User: The target is a NUDIX hydrolase from Chryseomicrobium.

Target sequence: MKTIKCTGVRAILVKDNKLLMMKSNRGDYKFPGGGMEEGEDEVTALAREIREETGYTDFVIAGLAGTVIQAHPDIYLTDAWYYQTSPYYLVILKSDATQPLALTEDEIDHGFHAVWTTPKEAIQANEAVPINPFLNFYIERENLVLQVVQDRWMPKEETLHAND

Starting binder sequence: MRRSELRDLIEDMIELAIEDFDDDDDDRPALFRDAGGRPVVYVAWPNSGGNRQLIVVLFEDDDDEIEVDEDELRRAFRRR

In silico complex, binder last:
Amino acid sequence: MKTIKCTGVRAILVKDNKLLMMKSNRGDYKFPGGGMEEGEDEVTALAREIREETGYTDFVIAGLAGTVIQAHPDIYLTDAWYYQTSPYYLVILKSDATQPLALTEDEIDHGFHAVWTTPKEAIQANEAVPINPFLNFYIERENLVLQVVQDRWMPKEETLHAND
Amino acid sequence: MRRSELRDLIEDMIELAIEDFDDDDDDRPALFRDAGGRPVVYVAWPNSGGNRQLIVVLFEDDDDEIEVDEDELRRAFRRR
Repeated sequence: MKTIKCTGVRAILVKDNKLLMMKSNRGDYKFPGGGMEEGEDEVTALAREIREETGYTDFVIAGLAGTVIQAHPDIYLTDAWYYQTSPYYLVILKSDATQPLALTEDEIDHGFHAVWTTPKEAIQANEAVPINPFLNFYIERENLVLQVVQDRWMPKEETLHAND
Repeated sequence: MRRSELRDLIEDMIELAIEDFDDDDDDRPALFRDAGGRPVVYVAWPNSGGNRQLIVVLFEDDDDEIEVDEDELRRAFRRR
């Protein structure tokens, strides 16, 4: 049996009670981020991905929030398993300064664009889209992380014990 | 168990999951949560509408305790 290992770095970027996510032309959401290029460390790769996918240039990667490990059979190879490590970093936007996007051809085909949303809205949208392992395999992973983000880094306005 | 013990267990289970499993009528994924209700482990089977997969969410210290029964987790992952 063969195991294919990869790392995908991802951003948790909260501002003004909203979370920055990438939305596809199918309506599902994923966190901004992507794979690492040869010789990059995780922080360098994430900074590059944020600039390429969202256009934002003025931010700080403040620290590792957590890691997701994901394993599944490879959809192309019958005797292979895919093992993905996804570190999620807290990111703080310092200004609205932007640059032109640098999306891949696949990202353009899927219509990915940056959207300020909430974890609850993103989870609901993801639950409404059929899972297709070729198109949106990330939905189940991202919905678990969105629940953690809601609990830890989003205000709970309906509760009076929250800092107000 | 500790989250570091869960990580080791999950890696062992992945190595053992190479063997094919029979299709089951269970159409719900298994979701294990910590004491605060946060998701920790998600196990899905082919007849749940998706590919078999395991997702482990490690957003806490490796020494944090979680309430996961090892036998229950292994049964959910293996469907036997």

Expert: All structures and binding effects here are computed rather than measured, so they may be mistaken.

User: What do N51Y and V57M do together? The binder's loop residue N51 only grazes target I75 and P133, while V57, on strand 3, rests against target V68 and L144.

Expert: The pair is expected to enhance affinity greatly and becomes the baseline. Y51 lies against target P133 and F137, and M57 keeps the valine's contacts while reaching V148. Binder S48 also gains a hydrogen bond to target E140, though some contacts elsewhere disappear. An aromatic ring and a longer nonpolar chain probably cover more hydrophobic surface, but their contributions cannot be separated.

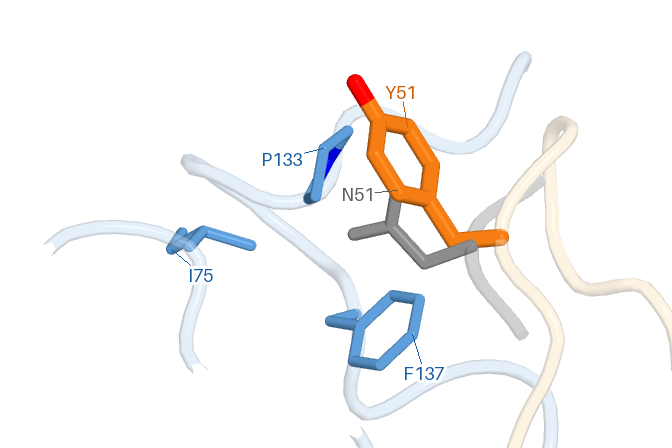
N51Y beside target I75, P133 and F137, with the old side chain gray, the new one orange and target residues blue. In every panel, a dashed line is a polar contact in that particular model; the text counts only contacts that most of the models share.

User: What about A44L, on binder strand 2, where the alanine has no lasting contact with the target?

Expert: The predicted effect is negative, so the baseline stays. The leucine does reach target L144, but that residue already has binder neighbors, and extra bulk may crowd them.

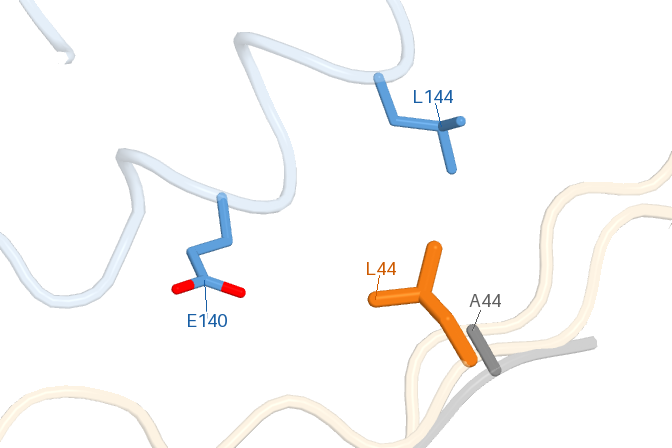
A44L with target E140 and L144.

User: Suppose we combine R7D and F21Q. R7, on binder helix 1, brushes target T67, I69 and T85, and the loop residue F21 sits against target P73 and W81.

Expert: The modelled interaction gets much weaker, and neither is kept. D7 hydrogen-bonds to target Y83, but Q21 finds no steady partner, and binder residue 60 loses its backbone bond to target A65. Removing an aromatic ring from a proline and tryptophan surface is a plausible cost, although the charge reversal could also matter.

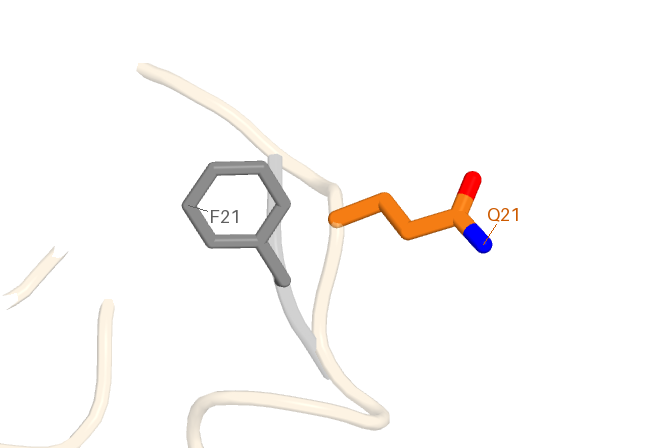
F21Q, with the old binder laid onto the new pose and no target residue near enough to draw.

User: How do Y51H and F59P fare? In the baseline, binder Y51 touches target P133 and F137, and F59, on strand 3, touches target V148.

Expert: They are expected to hurt and are dropped. H51 keeps both of the tyrosine's partners, whereas P59 makes no stable contact. Binder M57 also lets go of target L144 and V148, and the backbone bond to A65 disappears. Proline may disturb this end of the strand, but this variant does not isolate it.

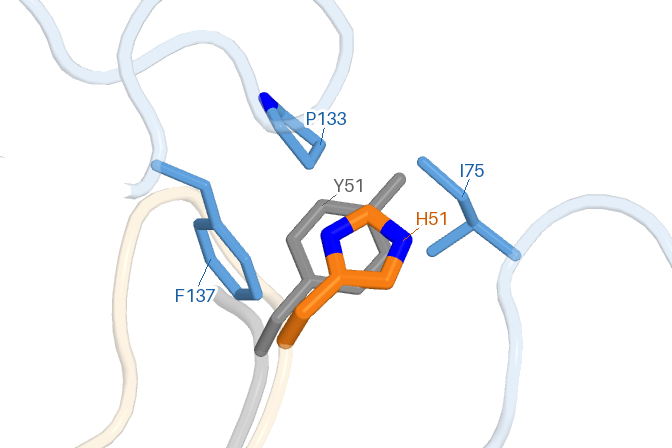
Y51H with target I75, P133 and F137.

User: And Q53Y with L58A, both on binder strand 3? Q53 hydrogen-bonds to target Q70 and touches H72 and F137, while L58 forms a backbone hydrogen bond with target T67.

Expert: This variant is expected to reduce affinity sharply and is set aside. Its placement on the target is too uncertain to describe new contacts. Tyrosine might be too bulky at 53, or alanine might support the strand poorly, but both ideas are speculative.

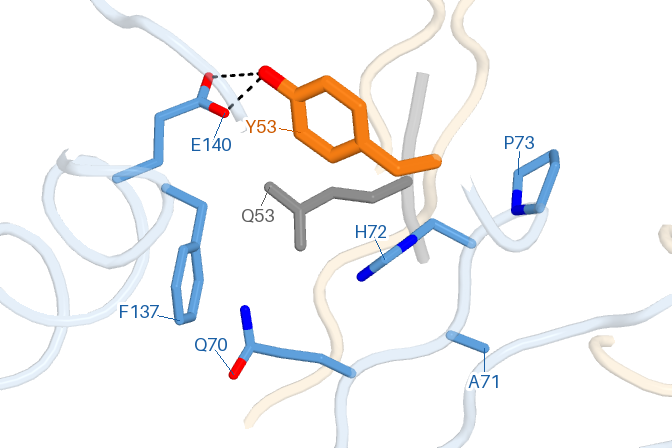
Q53Y with target Q70, A71, H72, P73, F137 and E140.

User: What happens with I14V? This isoleucine on binder helix 1 leans on target I69 and Y83.

Expert: Predicted affinity is essentially unchanged, and the baseline keeps I14. Valine touches the same residues, which suggests that a slightly smaller branched side chain covers this patch adequately.

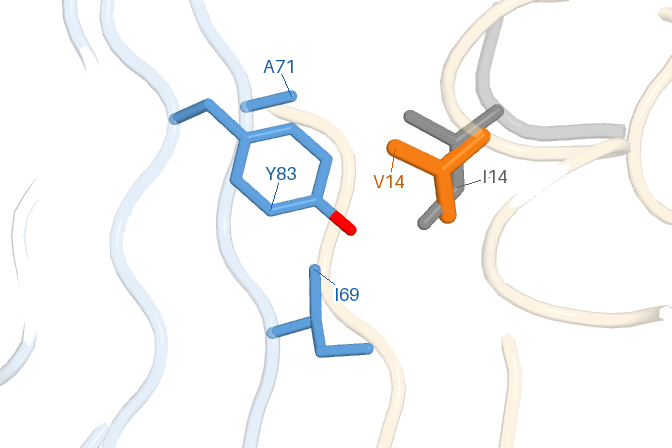
I14V with target I69, A71 and Y83.

User: What if I14V comes with P46L? Binder I14 contacts target I69 and Y83, and P46, in a loop, lies against target E140.

Expert: The predicted effect is neutral, so neither is carried forward. Both replacements keep the old partners. Binder E15 gains a salt bridge to target K5 and binder W45 meets target W81, yet these additions bring no clear net benefit.

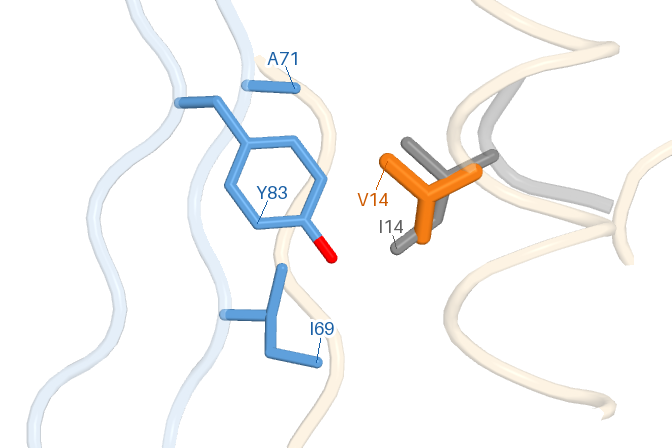
I14V in the paired variant, with target I69, A71 and Y83.

User: Consider E60M. The glutamate, in the loop after binder strand 3, touches target L64 and A65 and makes a backbone hydrogen bond with A65.

Expert: It is expected to help, and it joins the baseline. M60 itself only skims target A65 and R152. However, binder F59 now contacts target A65, and the backbone of binder P39 hydrogen-bonds to target R152, although binder R38 also comes near that like charge. The benefit may be indirect, with the neighbors settling better once a charge is removed from beside a nonpolar patch.

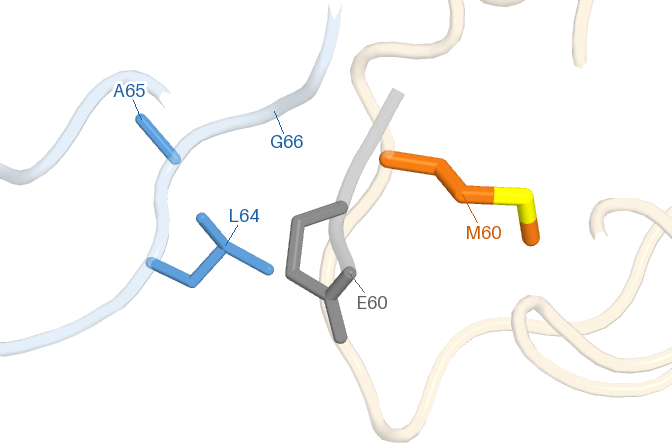
E60M with target L64, A65 and G66.

User: How about A44L together with Q53N? Binder A44 has no steady target partner, while Q53 hydrogen-bonds to target Q70 and touches H72 and F137.

Expert: The modelled interaction gets weaker, leaving the baseline as it is. L44 meets target L144, and N53 retains only H72. Binder S48 and Y51 both lose target F137, and binder F21 loses target P73. A44L was unfavorable alone on the earlier baseline, so it is a reasonable suspect.

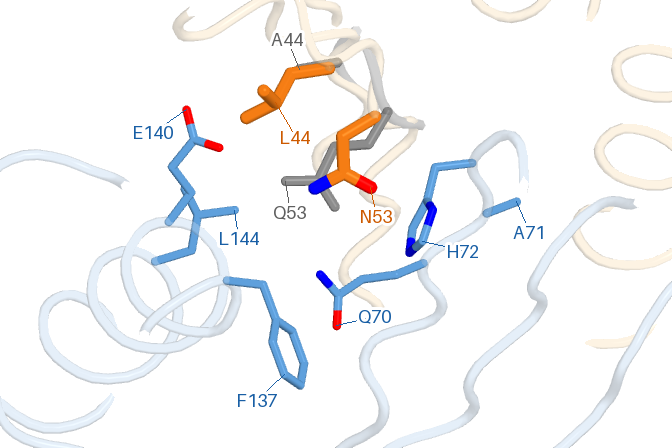
Q53N and A44L with target Q70, A71, H72, F137, E140 and L144.

User: What comes of L58F and F59W? Binder L58 pairs its backbone with target T67. F59 now nestles among target A65, G66, Y88, V145 and V148, with a backbone hydrogen bond to R152.

Expert: Together they are expected to reduce affinity and are not adopted. Both keep the old contacts, with F58 adding target I69 and W59 adding I12, W153 and closer packing against R152. Meanwhile, binder M57 loses target V148 and binder R7 loses target I69. The larger rings may displace their neighbors, so touching more residues need not mean fitting better.

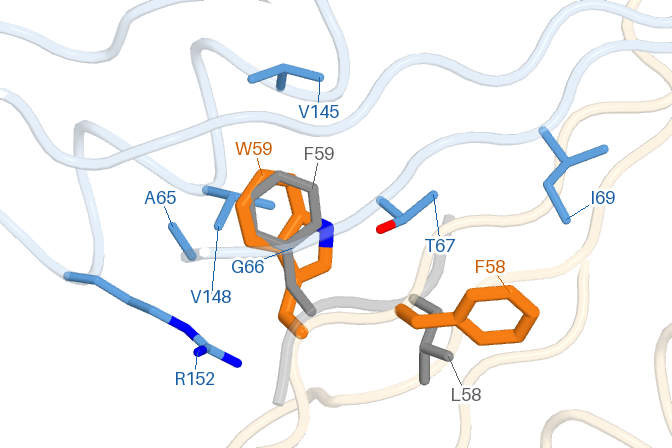
F59W and L58F with target A65, G66, T67, I69, V145, V148 and R152.

User: What about D63S and R78E? Both binder residues lie in loops, without stable target contacts.

Expert: The predicted effect is negative, and both are discarded. Neither new residue engages the target, so the contacts do not explain this result.

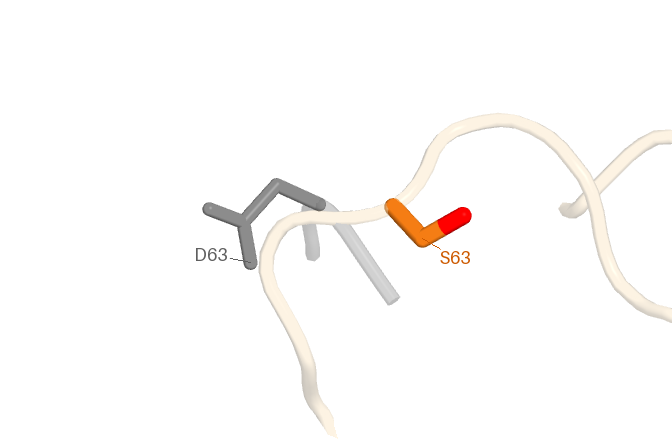
D63S, with no target residue near enough to draw.

User: What does F59P do alone? The binder's phenylalanine occupies the site lined by target A65, G66, Y88, V145 and V148, and its backbone bonds to R152.

Expert: It is expected to hurt badly, so F59 stays. Proline makes only glancing contact with target A65 and G66, and the bonds from binder positions 39 and 59 to target R152 vanish. Binder M60 gains a backbone bond to target A65, evidently too little to compensate. Proline probably leaves the hydrophobic pocket unfilled, and its lack of a backbone NH also suits a strand poorly.

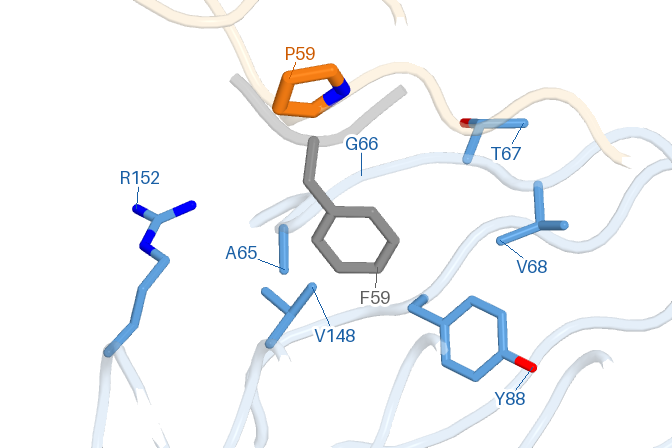
F59P with target A65, G66, T67, V68, Y88, V148 and R152.

User: And I14V combined with F59P? Binder I14 rests on target I69 and Y83, and F59 fills that same pocket and bonds to target R152.

Expert: The modelled interaction gets far weaker, and the baseline stands. V14 preserves its contacts, while P59 again just grazes target A65 and G66. Since I14V alone was neutral earlier and F59P alone was strongly unfavorable, the proline is the likely cause.

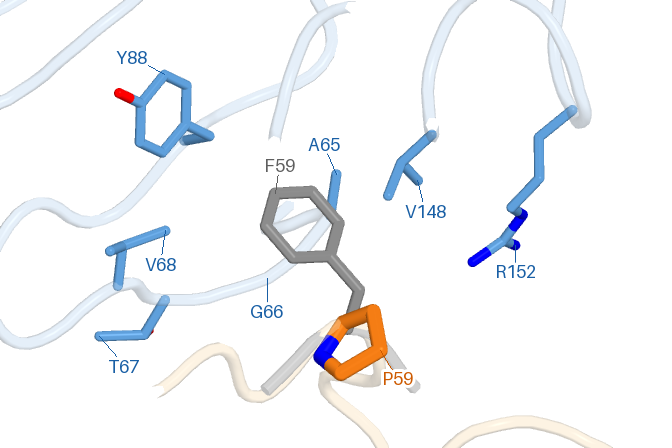
F59P in the paired variant, with target A65, G66, T67, V68, Y88, V148 and R152.

User: How does Q53N fare by itself? The binder's glutamine hydrogen-bonds to target Q70 and lies against H72 and F137.

Expert: Predicted affinity stays about level, and Q53 is retained. The shorter asparagine still touches target H72 and F137 but gives up the bond to Q70, which therefore seems dispensable. This also points to A44L as the main liability when the two mutations were paired.

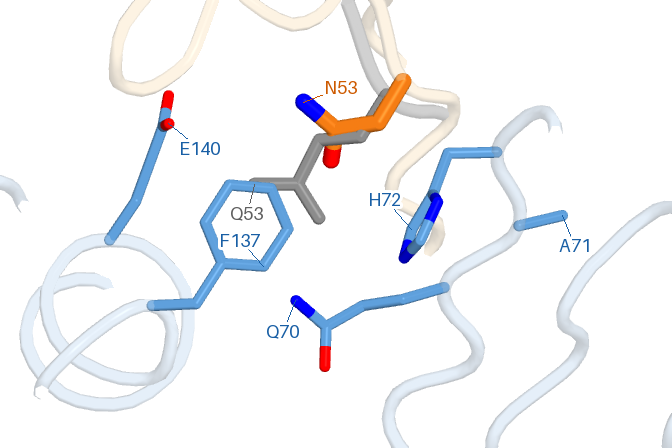
Q53N with target Q70, A71, H72, F137 and E140.

User: Take Y42E with L54Y. Y42, on binder strand 2, covers target L144, and L54, on strand 3, makes a backbone hydrogen bond with target A71.

Expert: The pair is expected to reduce affinity and is left out. Y54 keeps the backbone bond, but E42 hardly reaches target L144, and binder I18 loses target A71. A charged side chain probably shields leucine less well than an aromatic ring, though the added bulk at 54 may share the blame.

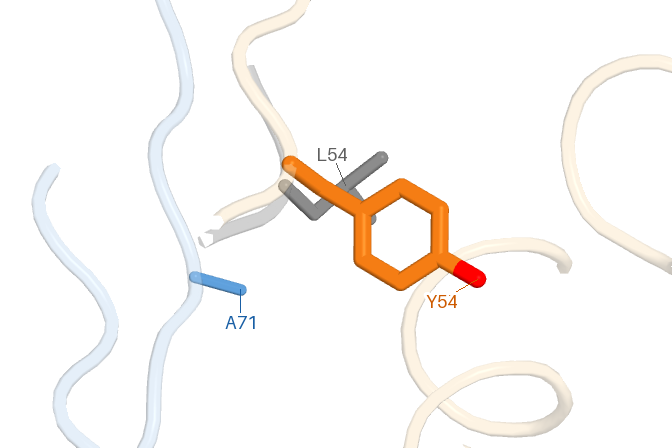
L54Y with target A71.

User: What about R38T? This arginine in a binder loop lies against target R152, putting positive charges close together.

Expert: The modelled interaction is about as strong as before, so the baseline is unchanged. T38 removes the charge pairing and touches target V148 and D151, but binder P39 loses its backbone bond to target R152. These gains and losses may roughly cancel.

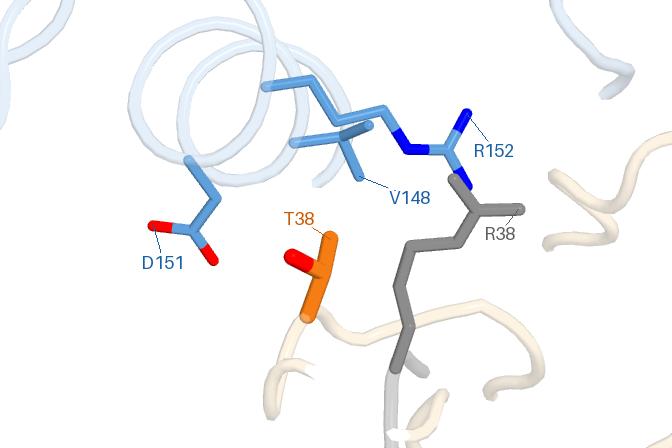
R38T with target V148, D151 and R152.

User: Which design comes out best overall?

Expert: The one carrying N51Y, V57M and E60M. It is expected to bind much more strongly than the starting binder, and its interface is predicted with confidence.

Final binder sequence: MRRSELRDLIEDMIELAIEDFDDDDDDRPALFRDAGGRPVVYVAWPNSGGYRQLIVMLFMDDDDEIEVDEDELRRAFRRR

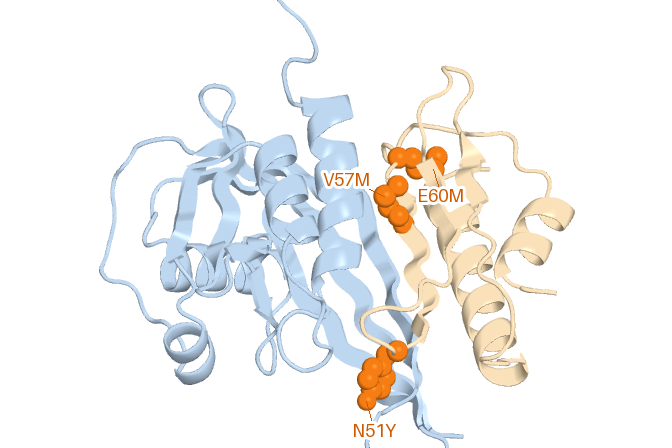
The whole final complex, with the target pale blue, the binder pale orange and side chains that differ from the start as orange spheres.

User: So what does this target want from a binder?

Expert: The predictions favor a strand that pairs with the target's own, through backbone hydrogen bonds from binder positions 54, 56 and 58 to target A71, I69 and T67. Nonpolar side chains support this pairing. The clearest anchor is binder F59, among target A65, G66, Y88, V145 and V148. Binder Y42, I55 and M57 cover target L144, and Y51 sits on target P133 and F137, although M57 and Y51 were only introduced together. At binder position 60, methionine is favored over glutamate.

The favored design also keeps binder F21 against target P73 and W81, and a branched nonpolar residue at 14 against target I69 and Y83. There is latitude for valine at 14, leucine at 46, asparagine at 53 and threonine at 38.

The predictions argue most directly against proline at 59 and leucine at 44. With less certainty, because these mutations came in pairs, they also discourage polar replacements for F21 or Y42 and larger rings at 53, 54, 58 and 59.